A helical protein surface that mixes aromatic rings with charged side chains poses a double problem for an antibody. The nonpolar patches must be covered closely, while each polar group that loses its water needs a new partner. Here the surface belonged to a J domain-containing protein from the bacterial candidate phyla, and the binder was an antibody Fv.

Target sequence: MDHFEVFGLPRRLGIDAAELQRAFYELSRRSHPDFHQAAPPERQAEILEASARLNAAYRVLRDPIARVEYLVRLEEGRDTKEGATVKPKAPPELL

Starting Fv: VH: EVQLVESGGGLVQPGGSLRLSCAASGLTIGKYHMSWVRQAPGKGLEWVSVFYILEPTRNADSVKGRFTISRDNSKNTLYLQMNSLRAEDTAVYYCARAPLGTYFDVWGQGTTVTVSS VL: DIQMTQSPSSLSASVGDRVTITCRASQSIGIALNWYQQKPGKAPKLLIYAASTLQSGVPSRFSGSGSGTDFTLTISSLQPEDFAIYYCQEDDGSTPPYTFGPGTKVDIK

The predicted pose of the binder on its target:
Amino acid sequence: MDHFEVFGLPRRLGIDAAELQRAFYELSRRSHPDFHQAAPPERQAEILEASARLNAAYRVLRDPIARVEYLVRLEEGRDTKEGATVKPKAPPELL
Amino acid sequence: EVQLVESGGGLVQPGGSLRLSCAASGLTIGKYHMSWVRQAPGKGLEWVSVFYILEPTRNADSVKGRFTISRDNSKNTLYLQMNSLRAEDTAVYYCARAPLGTYFDVWGQGTTVTVSS
Amino acid sequence: DIQMTQSPSSLSASVGDRVTITCRASQSIGIALNWYQQKPGKAPKLLIYAASTLQSGVPSRFSGSGSGTDFTLTISSLQPEDFAIYYCQEDDGSTPPYTFGPGTKVDIK
């Protein structure tokens, strides 16, 4: 899952910064560890990973320079013709 | 009930080393982003270091290369290894929880580090 | 790097007064602004996060407003327990990820 997919955004440079920040705070609140303490340990681990992925994605996408650099890496990865097997990732629980 | 307790502060000469500990109770430290924040005597708050969940740690430029944040989940404890200490590192050091990697909602009472010859 | 300033650096007020403290960021941080209260010899306490969201357990006389570069903490009716130093803090910077303002001291008149 790339950073744009974390926020449900198209892969493009034009991002409304205020909307991105509002989305970050809303999604972050849903992944707050205090609200999931009764969940099974495996579900808590999935939520924790989703929370960390959300933070990493926000830090890249909120910065126009980092966003450009990231988008370039994504497009270069698409042009790669390697047949590498990608292991399945667990689906996001609260994103 | 949720509590962070710092320890390991003291008097140390310039160039010396200390390791600070932050023991957590009423929370599982591995579920939260954690930070060290310091306050020099009579001065404001200064962020020092953060331990992110599943992301690289970050250090303030003033301590980069000298301080190392770490965590031992089995002991429910956060650490700050401070090397090459300087007079300007003299401060009360607080451990703080950042549940979403943003604001700090739980703070310890701090441990005092004094760097003096 | 984001620089944070606060105004005033100190003020004196009476119980019952309306108190307003301002915080300014050197660049836009949207709503990524938090407020803390610190009493002498004590750790800071979170009051407000995301510019205007009151932390659980904080009295409703505290409120926050603003976005972008200019932010305000308001205490609608000052109480004896509110005499403290107040810090703002941004959490939207990249390097460093967290920057505190210099603080505003609220003293008894």
């Amino acid at each position: 899952m790339d950073h744009f997919e974390v926020f449900g955004l198209p892969r493009r440079l034009g991002i409304d910064a205020a909307e991105l920040q509002r989305a970050f705070y809303e999604l972050s609140r849903r992944s707050h560890p205090d609200f999931h303490q009764a969940a099974p340990p495996e579900r808590q681990a999935e939520i924790l990973e989703a929370s960390a992925r959300l933070n990493a994605a926000y830090r890249v996408l909120r910065d126009p320079i980092a966003r450009v650099e990231y988008l370039v890496r994504l497009e270069e990865g698409r042009d790669t013709k390697e047949g590498a097997t990608v292991k399945p990732k667990a689906p996001p629980e609260l994103l | 009930e949720v509590q962070l307790v710092e320890s390991g502060g003291g008097l140390v000469q310039p160039g010396g080393s200390l390791r600070l500990s932050c023991a957590a109770s009423g929370l599982t430290i591995g579920k939260y982003h954690m930070s060290w924040v310091r306050q020099a005597p009579g001065k404001g708050l200064e962020w020092v270091s953060v331990f992110y969940i599943l992301e690289p740690t970050r250090n303030a430029d003033s301590v980069k290369g000298r301080f190392t944040i770490s965590r031992d989940n089995s002991k429910n404890t956060l650490y700050l290894q401070m090397n090459s200490l300087r007079a300007e590192d003299t401060a009360v050091y607080y451990c703080a929880r950042a549940p979403l990697g943003t604001y700090f909602d739980v703070w310890g009472q701090g441990t005092t580090v004094t760097v003096s010859s | 790097d984001i620089q944070m300033t606060q105004s005033p650096s100190s003020l004196s007020a009476s119980v019952g007064d309306r108190v307003t403290i301002t915080c300014r960021a050197s660049q836009s941080i949207g709503i990524a602004l938090n407020w803390y209260q610190q009493k002498p010899g004590k750790a800071p306490k979170l009051l407000i996060y995301a510019a205007s969201t009151l932390q659980s357990g904080v009295p409703s006389r505290f409120s926050g407003s603003g976005s972008g570069t200019d932010f305000t903490l308001t205490i609608s009716s000052l109480q004896p327990e509110d005499f403290a130093i107040y810090y703002c803090q941004e959490d939207d910077g990249s390097t460093p990820p967290y920057t505190f303002g210099p603080g505003t001291k609220v003293d008894i008149k």

All structures and effects on binding described here were inferred by computation, and none was observed experimentally. Binder residues carry the prefix HC (heavy chain) or LC (light chain) and are numbered sequentially along each chain; residues without a prefix are the target's. Each design was made from, and compared with, the best sequence so far, called the parent sequence.

## Design 1: HC 33 and LC 32

The first design had asparagine in place of HC His33, which had grazed Asn55, and arginine in place of LC Ala32, which had lightly touched Gln21 and Tyr25. It was far inferior by the score. No reliable binding arrangement emerged, so contacts could not explain the loss, although arginine may have been too large for the space.

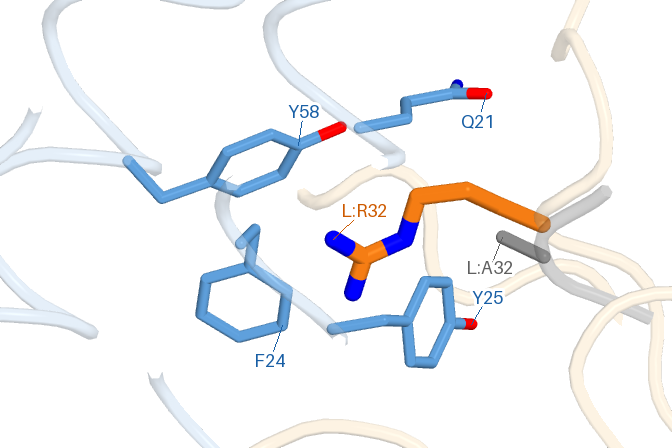
Arginine in place of LC Ala32 near Gln21 and Tyr25, with the old side chain gray, the new one orange and target residues blue. Each close-up shows one of several predicted models, with close polar atoms joined by dashes; the discussion ignores those that don't recur across predictions.

## Design 2: HC 54 and HC 55

Tryptophan was put in place of HC Leu54, and aspartate in place of HC Glu55. The leucine had rested against Glu49 and Ala52, while the glutamate had hydrogen-bonded to the Ala56 backbone and formed a salt bridge with Arg59. Predicted affinity decreased sharply, and the Fv could not be placed with confidence. The bulk of the indole, the shorter reach of aspartate, or both may have been responsible.

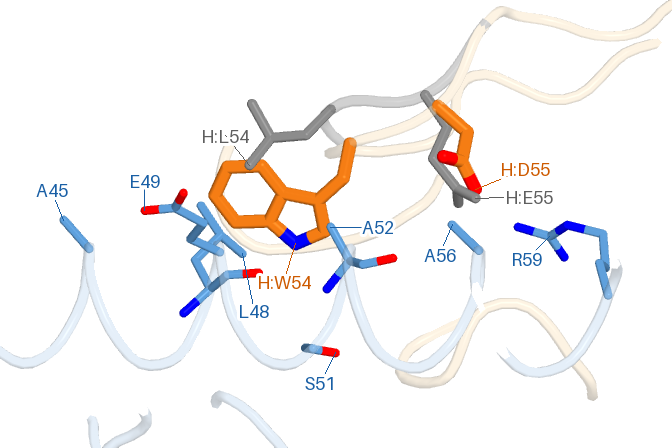
HC Trp54 and HC Asp55, laid onto the parent's pose near Glu49, Ala52, Ala56 and Arg59.

## Design 3: LC 93

This design carried leucine in place of LC Gly93, a CDR-L3 residue with no consistent target contact. Predicted affinity increased, and the design became the parent sequence. The leucine lay against Phe24, Asn55 and Tyr58. It probably helped by burying a largely aromatic patch that glycine, lacking a side chain, had left uncovered.

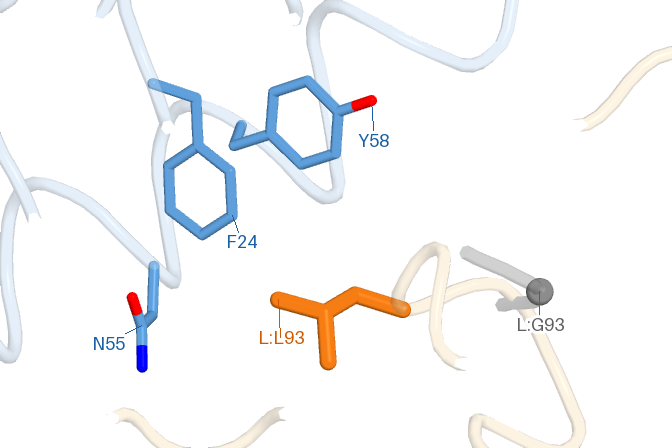
Leucine in place of LC Gly93 beside Phe24, Asn55 and Tyr58, with the old binder laid onto the new pose.

## Design 4: HC 31 and HC 52

Tyrosine stood in place of HC Lys31, a hydrogen-bond partner of Gln44, and glutamate in place of HC Tyr52, which had only brushed Arg59. The design was about level by the score, and the parent sequence was kept. The new tyrosine preserved the hydrogen bond and leaned on Gln44 and Leu48, while the glutamate formed a salt bridge with Arg59. These gains may have been offset by the cost of stripping water from the charges, or by HC Asp105 approaching the like-charged Asp34.

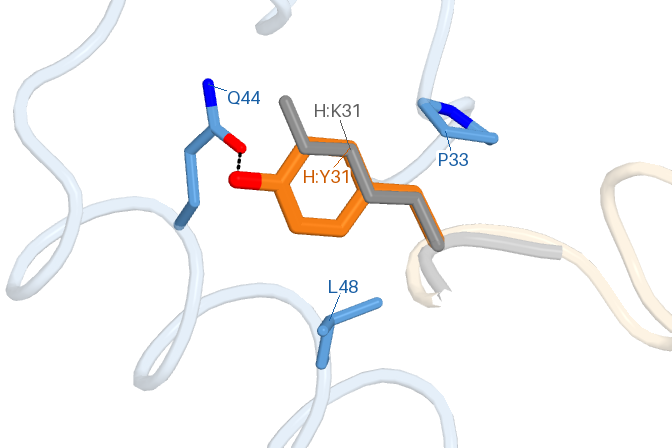
Tyrosine in place of HC Lys31, with Pro33, Gln44 and Leu48.

## Design 5: HC 32 and LC 93

Phenylalanine in place of HC Tyr32 was combined with alanine in place of LC Leu93. The tyrosine had touched Pro33 and hydrogen-bonded to Asp34, and the leucine had covered Phe24, Asn55 and Tyr58. A large decrease in predicted affinity followed. Phenylalanine still met Pro33 but had no hydroxyl for Asp34, and alanine scarcely reached Tyr58 and Arg59. Both losses plausibly contributed.

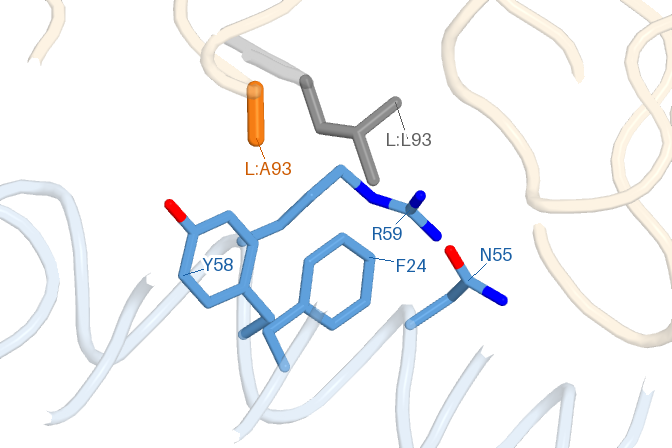
Alanine in place of LC Leu93, with Phe24, Asn55, Tyr58 and Arg59.

## Design 6: HC 103

The sole substitution was arginine in place of HC Tyr103, a CDR-H3 residue in marginal contact with His32. By the score, the result was much inferior. The arginine formed a salt bridge with Glu26, and the Fv sat differently on the target. The new ion pair apparently could not make up for leaving the earlier arrangement.

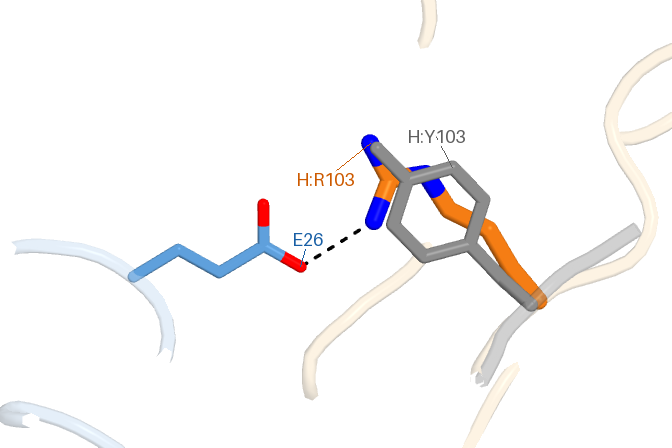
Arginine in place of HC Tyr103 near Glu26, with the old binder laid onto the new pose.

## Design 7: HC 97

At the base of CDR-H3, phenylalanine was introduced in place of HC Arg97, the salt-bridge partner of Asp34. Predicted affinity decreased greatly. The ring found no lasting contact, and HC Tyr32 also lost its hydrogen bond to Asp34. One substitution had thus deprived the carboxylate of two partners, which suggested that this polar cluster anchored the interface.

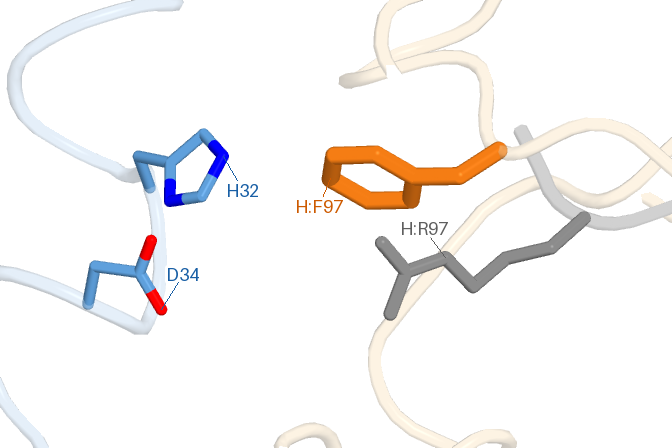
Phenylalanine in place of HC Arg97, with His32 and Asp34.

## Design 8: LC 30

In CDR-L1, aspartate went in place of LC Gly30, which had just reached Gln21. This design proved far inferior by the score. Yet the aspartate met Ala18 and formed a salt bridge with Arg62, so its own contacts did not explain the result. It may have competed for Arg62 with LC Asp92, which lost its packing against Tyr58, or the loop may have needed glycine's flexibility.

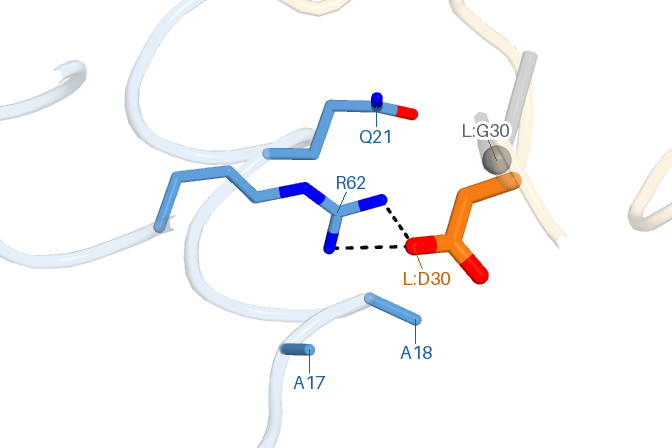
Aspartate in place of LC Gly30, with Ala18, Gln21 and Arg62.

## Design 9: LC 29 and LC 32

Valine in place of LC Ile29 came with isoleucine in place of LC Ala32. The old residues had made backbone hydrogen bonds to Gln21 and Tyr25, respectively. Predicted affinity decreased steeply. Valine kept its bond, whereas isoleucine pressed against Gln21 and Tyr25 without the bond that alanine had made, and LC Ile31 shifted from Tyr25 to Gln21. Together with design 1, this suggested little room at LC 32, though neither design isolated that position.

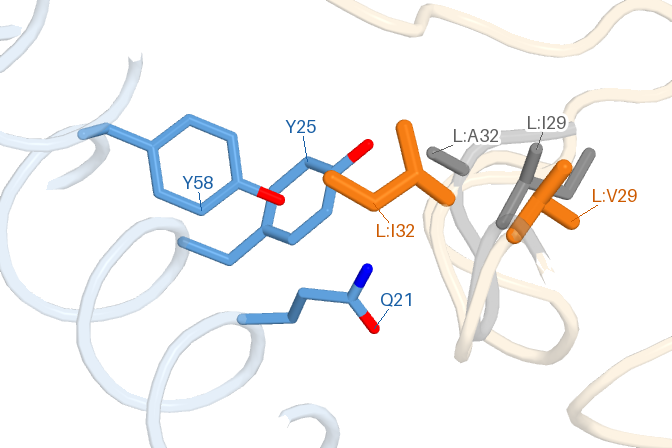
LC Val29 and LC Ile32 in place of isoleucine and alanine, near Gln21, Tyr25 and Tyr58.

## Design 10: LC 93 and LC 94

This design had tyrosine in place of LC Leu93, which had lain on Phe24, Asn55 and Tyr58, and arginine in place of LC Ser94, which had skimmed Arg62. Predicted affinity was essentially unchanged, and neither substitution was retained. Tyrosine covered the same patch and reached Arg59, while the arginine lay against Arg62 despite their like charges. The patch seemed to accept a ring, although repulsion next door could have masked a benefit.

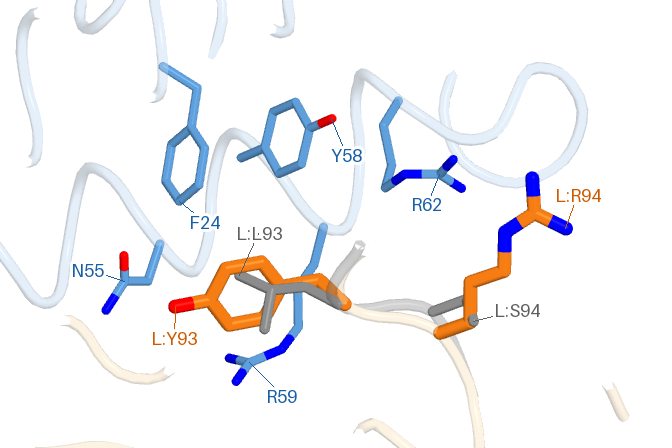
Tyrosine in place of LC Leu93 and arginine in place of LC Ser94, with Phe24, Tyr58, Arg59 and Arg62.

## Design 11: HC 97 and LC 93

Two conservative substitutions were paired: lysine in place of HC Arg97, the partner of Asp34, and isoleucine in place of LC Leu93 on the Phe24 patch. The pair was inferior by the score. Lysine kept the salt bridge, and isoleucine kept the patch and added Arg59, but LC Asp92 lost hydrogen bonds to Tyr58 and Arg62. Isoleucine's branch near the backbone may have shifted the loop, or lysine may have imitated arginine's broad guanidinium group poorly.

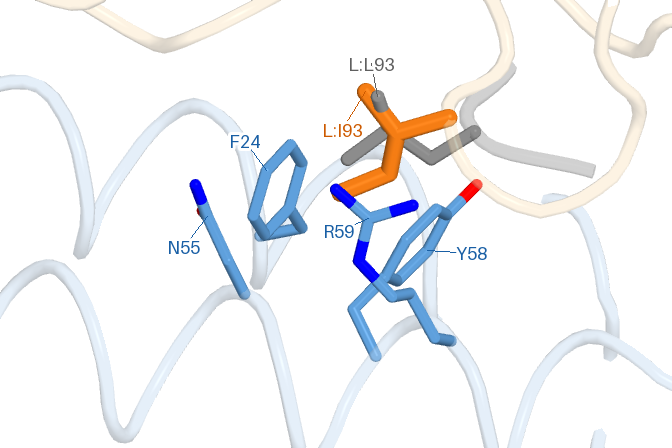
Isoleucine in place of LC Leu93, with Phe24, Asn55, Tyr58 and Arg59.

## Design 12: HC 32 and HC 52

Phenylalanine again stood in place of HC Tyr32, which had engaged Pro33 and Asp34, now with arginine in place of HC Tyr52 at the fringe of Arg59. Predicted affinity decreased. The Pro33 contact survived, but the hydrogen bond to Asp34 vanished, and the arginine brought a positive charge close to Arg59. Either the missing bond or the repulsion could have accounted for the decline.

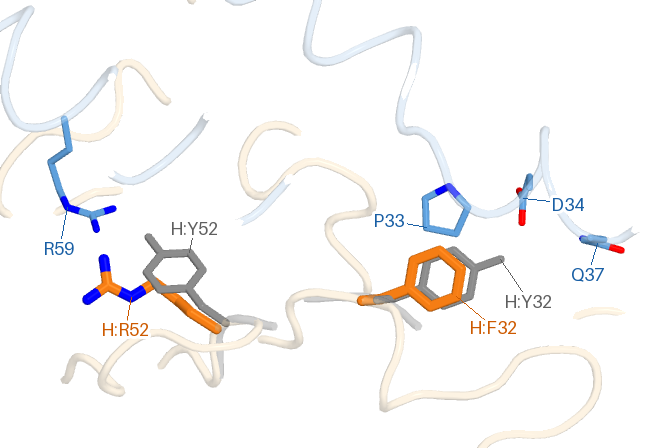
Phenylalanine in place of HC Tyr32 and arginine in place of HC Tyr52, with Pro33, Asp34 and Arg59.

## Design 13: HC 100 and LC 92

Alanine was put in place of HC Leu100, and leucine in place of LC Asp92. HC Leu100 had nestled against Ser28 and His32, while the aspartate had hydrogen-bonded to Gln21 and Tyr58 and paired with Arg62. The design was greatly inferior by the score, and its position on the target was uncertain. Trimming a nonpolar contact while removing a well-connected carboxylate probably took away too much support.

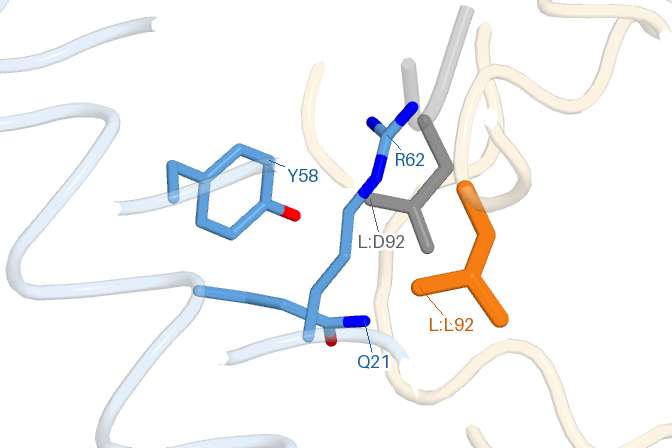
Leucine in place of LC Asp92, with Gln21, Tyr58 and Arg62.

## Design 14: HC 58 and HC 100

Lysine in place of HC Arg58, which had sat near the like-charged Arg59, accompanied tyrosine in place of HC Leu100, the neighbor of Ser28 and His32. There was a large decrease in predicted affinity. Lysine made no persistent contact, while tyrosine kept both neighbors and added Arg29. These contacts offered no clear explanation, though the ring may have fitted less well than leucine.

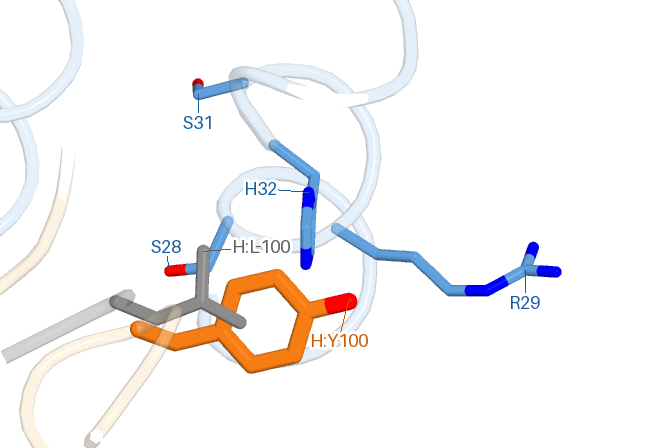
Tyrosine in place of HC Leu100, with Ser28, Arg29 and His32.

## Design 15: HC 101 and LC 93

Here serine stood in place of HC Gly101, which had grazed Asn55, and tyrosine in place of LC Leu93 on the Phe24 patch. By the score, this was inferior to the parent sequence. Serine found no steady partner. Tyrosine held the patch and hydrogen-bonded to Arg59, but LC Asp92 lost hydrogen bonds to Gln21 and Arg62. Because the same tyrosine had been tolerated in design 10, serine was the likelier cause, although it was never tested alone.

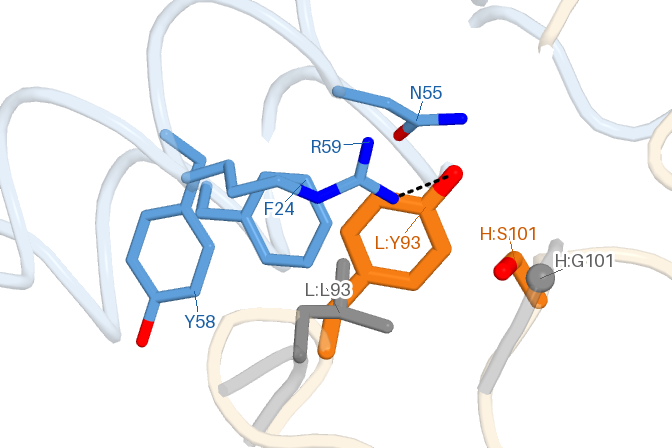
Serine in place of HC Gly101 and tyrosine in place of LC Leu93, with Phe24, Asn55, Tyr58 and Arg59.

## Design 16: HC 32

Arginine was tested in place of HC Tyr32, the CDR-H1 residue that had rested on Pro33 and hydrogen-bonded to Asp34. With this change, predicted affinity decreased. Arginine retained the Pro33 contact but did not pair with Asp34, despite its opposite charge. As with phenylalanine, the likely deficiency was the absence of a well-positioned hydroxyl.

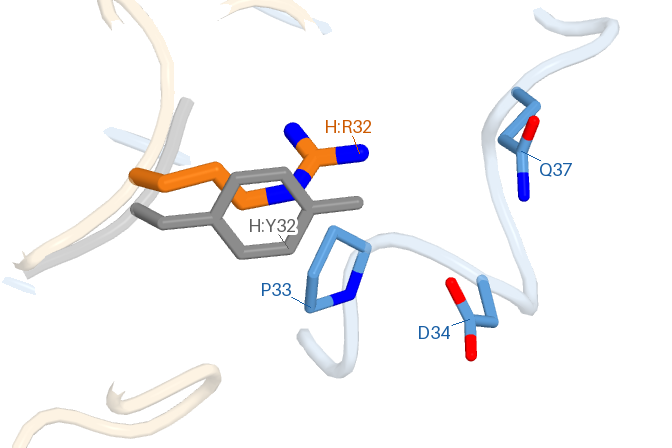
Arginine in place of HC Tyr32, with Pro33, Asp34 and Gln37.

## Design 17: HC 30 and LC 31

Asparagine in place of HC Gly30 was combined with leucine in place of LC Ile31. The glycine had lacked any regular contact, while the isoleucine had lain against Tyr25 and made a backbone hydrogen bond to Gln21. The design was superior by the score and became the parent sequence. Asparagine only brushed Leu48, and leucine kept the backbone bond but gave up the Tyr25 packing. The contacts did not explain the gain, and neither substitution could be credited alone.

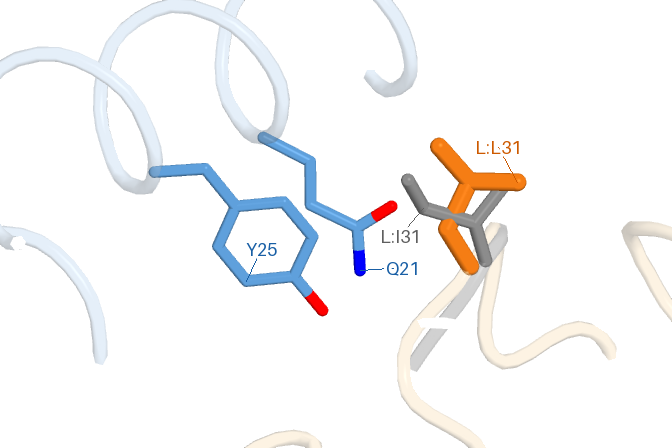
Leucine in place of LC Ile31, with Gln21 and Tyr25.

## The resulting interface

Design 17 was the best overall, carrying HC Asn30, LC Leu31 and LC Leu93. It was far superior to the starting Fv by the score, and its interface was predicted with confidence.

Final Fv: VH: EVQLVESGGGLVQPGGSLRLSCAASGLTINKYHMSWVRQAPGKGLEWVSVFYILEPTRNADSVKGRFTISRDNSKNTLYLQMNSLRAEDTAVYYCARAPLGTYFDVWGQGTTVTVSS VL: DIQMTQSPSSLSASVGDRVTITCRASQSIGLALNWYQQKPGKAPKLLIYAASTLQSGVPSRFSGSGSGTDFTLTISSLQPEDFAIYYCQEDDLSTPPYTFGPGTKVDIK

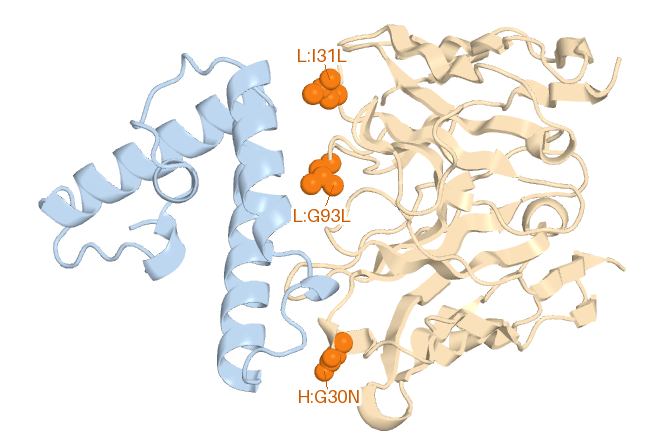
The final complex, with the target pale blue, the binder pale orange and side chains that differ from the start as orange spheres.

The predictions favored a substantial hydrophobic side chain at LC 93, over Phe24 and Tyr58. Leucine there gave the only gain traced to a single substitution, and tyrosine appeared tolerable. They also favored two polar anchors: HC Arg97 with HC Tyr32 at Asp34, and LC Asp92 among Gln21, Tyr58 and Arg62. Evidence for LC Asp92 was less direct, as it was for keeping leucines at HC 54 and HC 100, glutamate at HC 55 facing Arg59, and a small residue at LC 32 beside Tyr25. HC Asn30 and LC Leu31 were favored as a pair.

The predictions argued against depriving Asp34 of its partners, and against arginine in place of HC Tyr103 or aspartate in place of LC Gly30. Designs that added positive charge beside Arg59 or Arg62 brought no gain, nor did those that added salt bridges. Predicted affinity was best served by covering the open aromatic patch while leaving the existing polar contacts intact.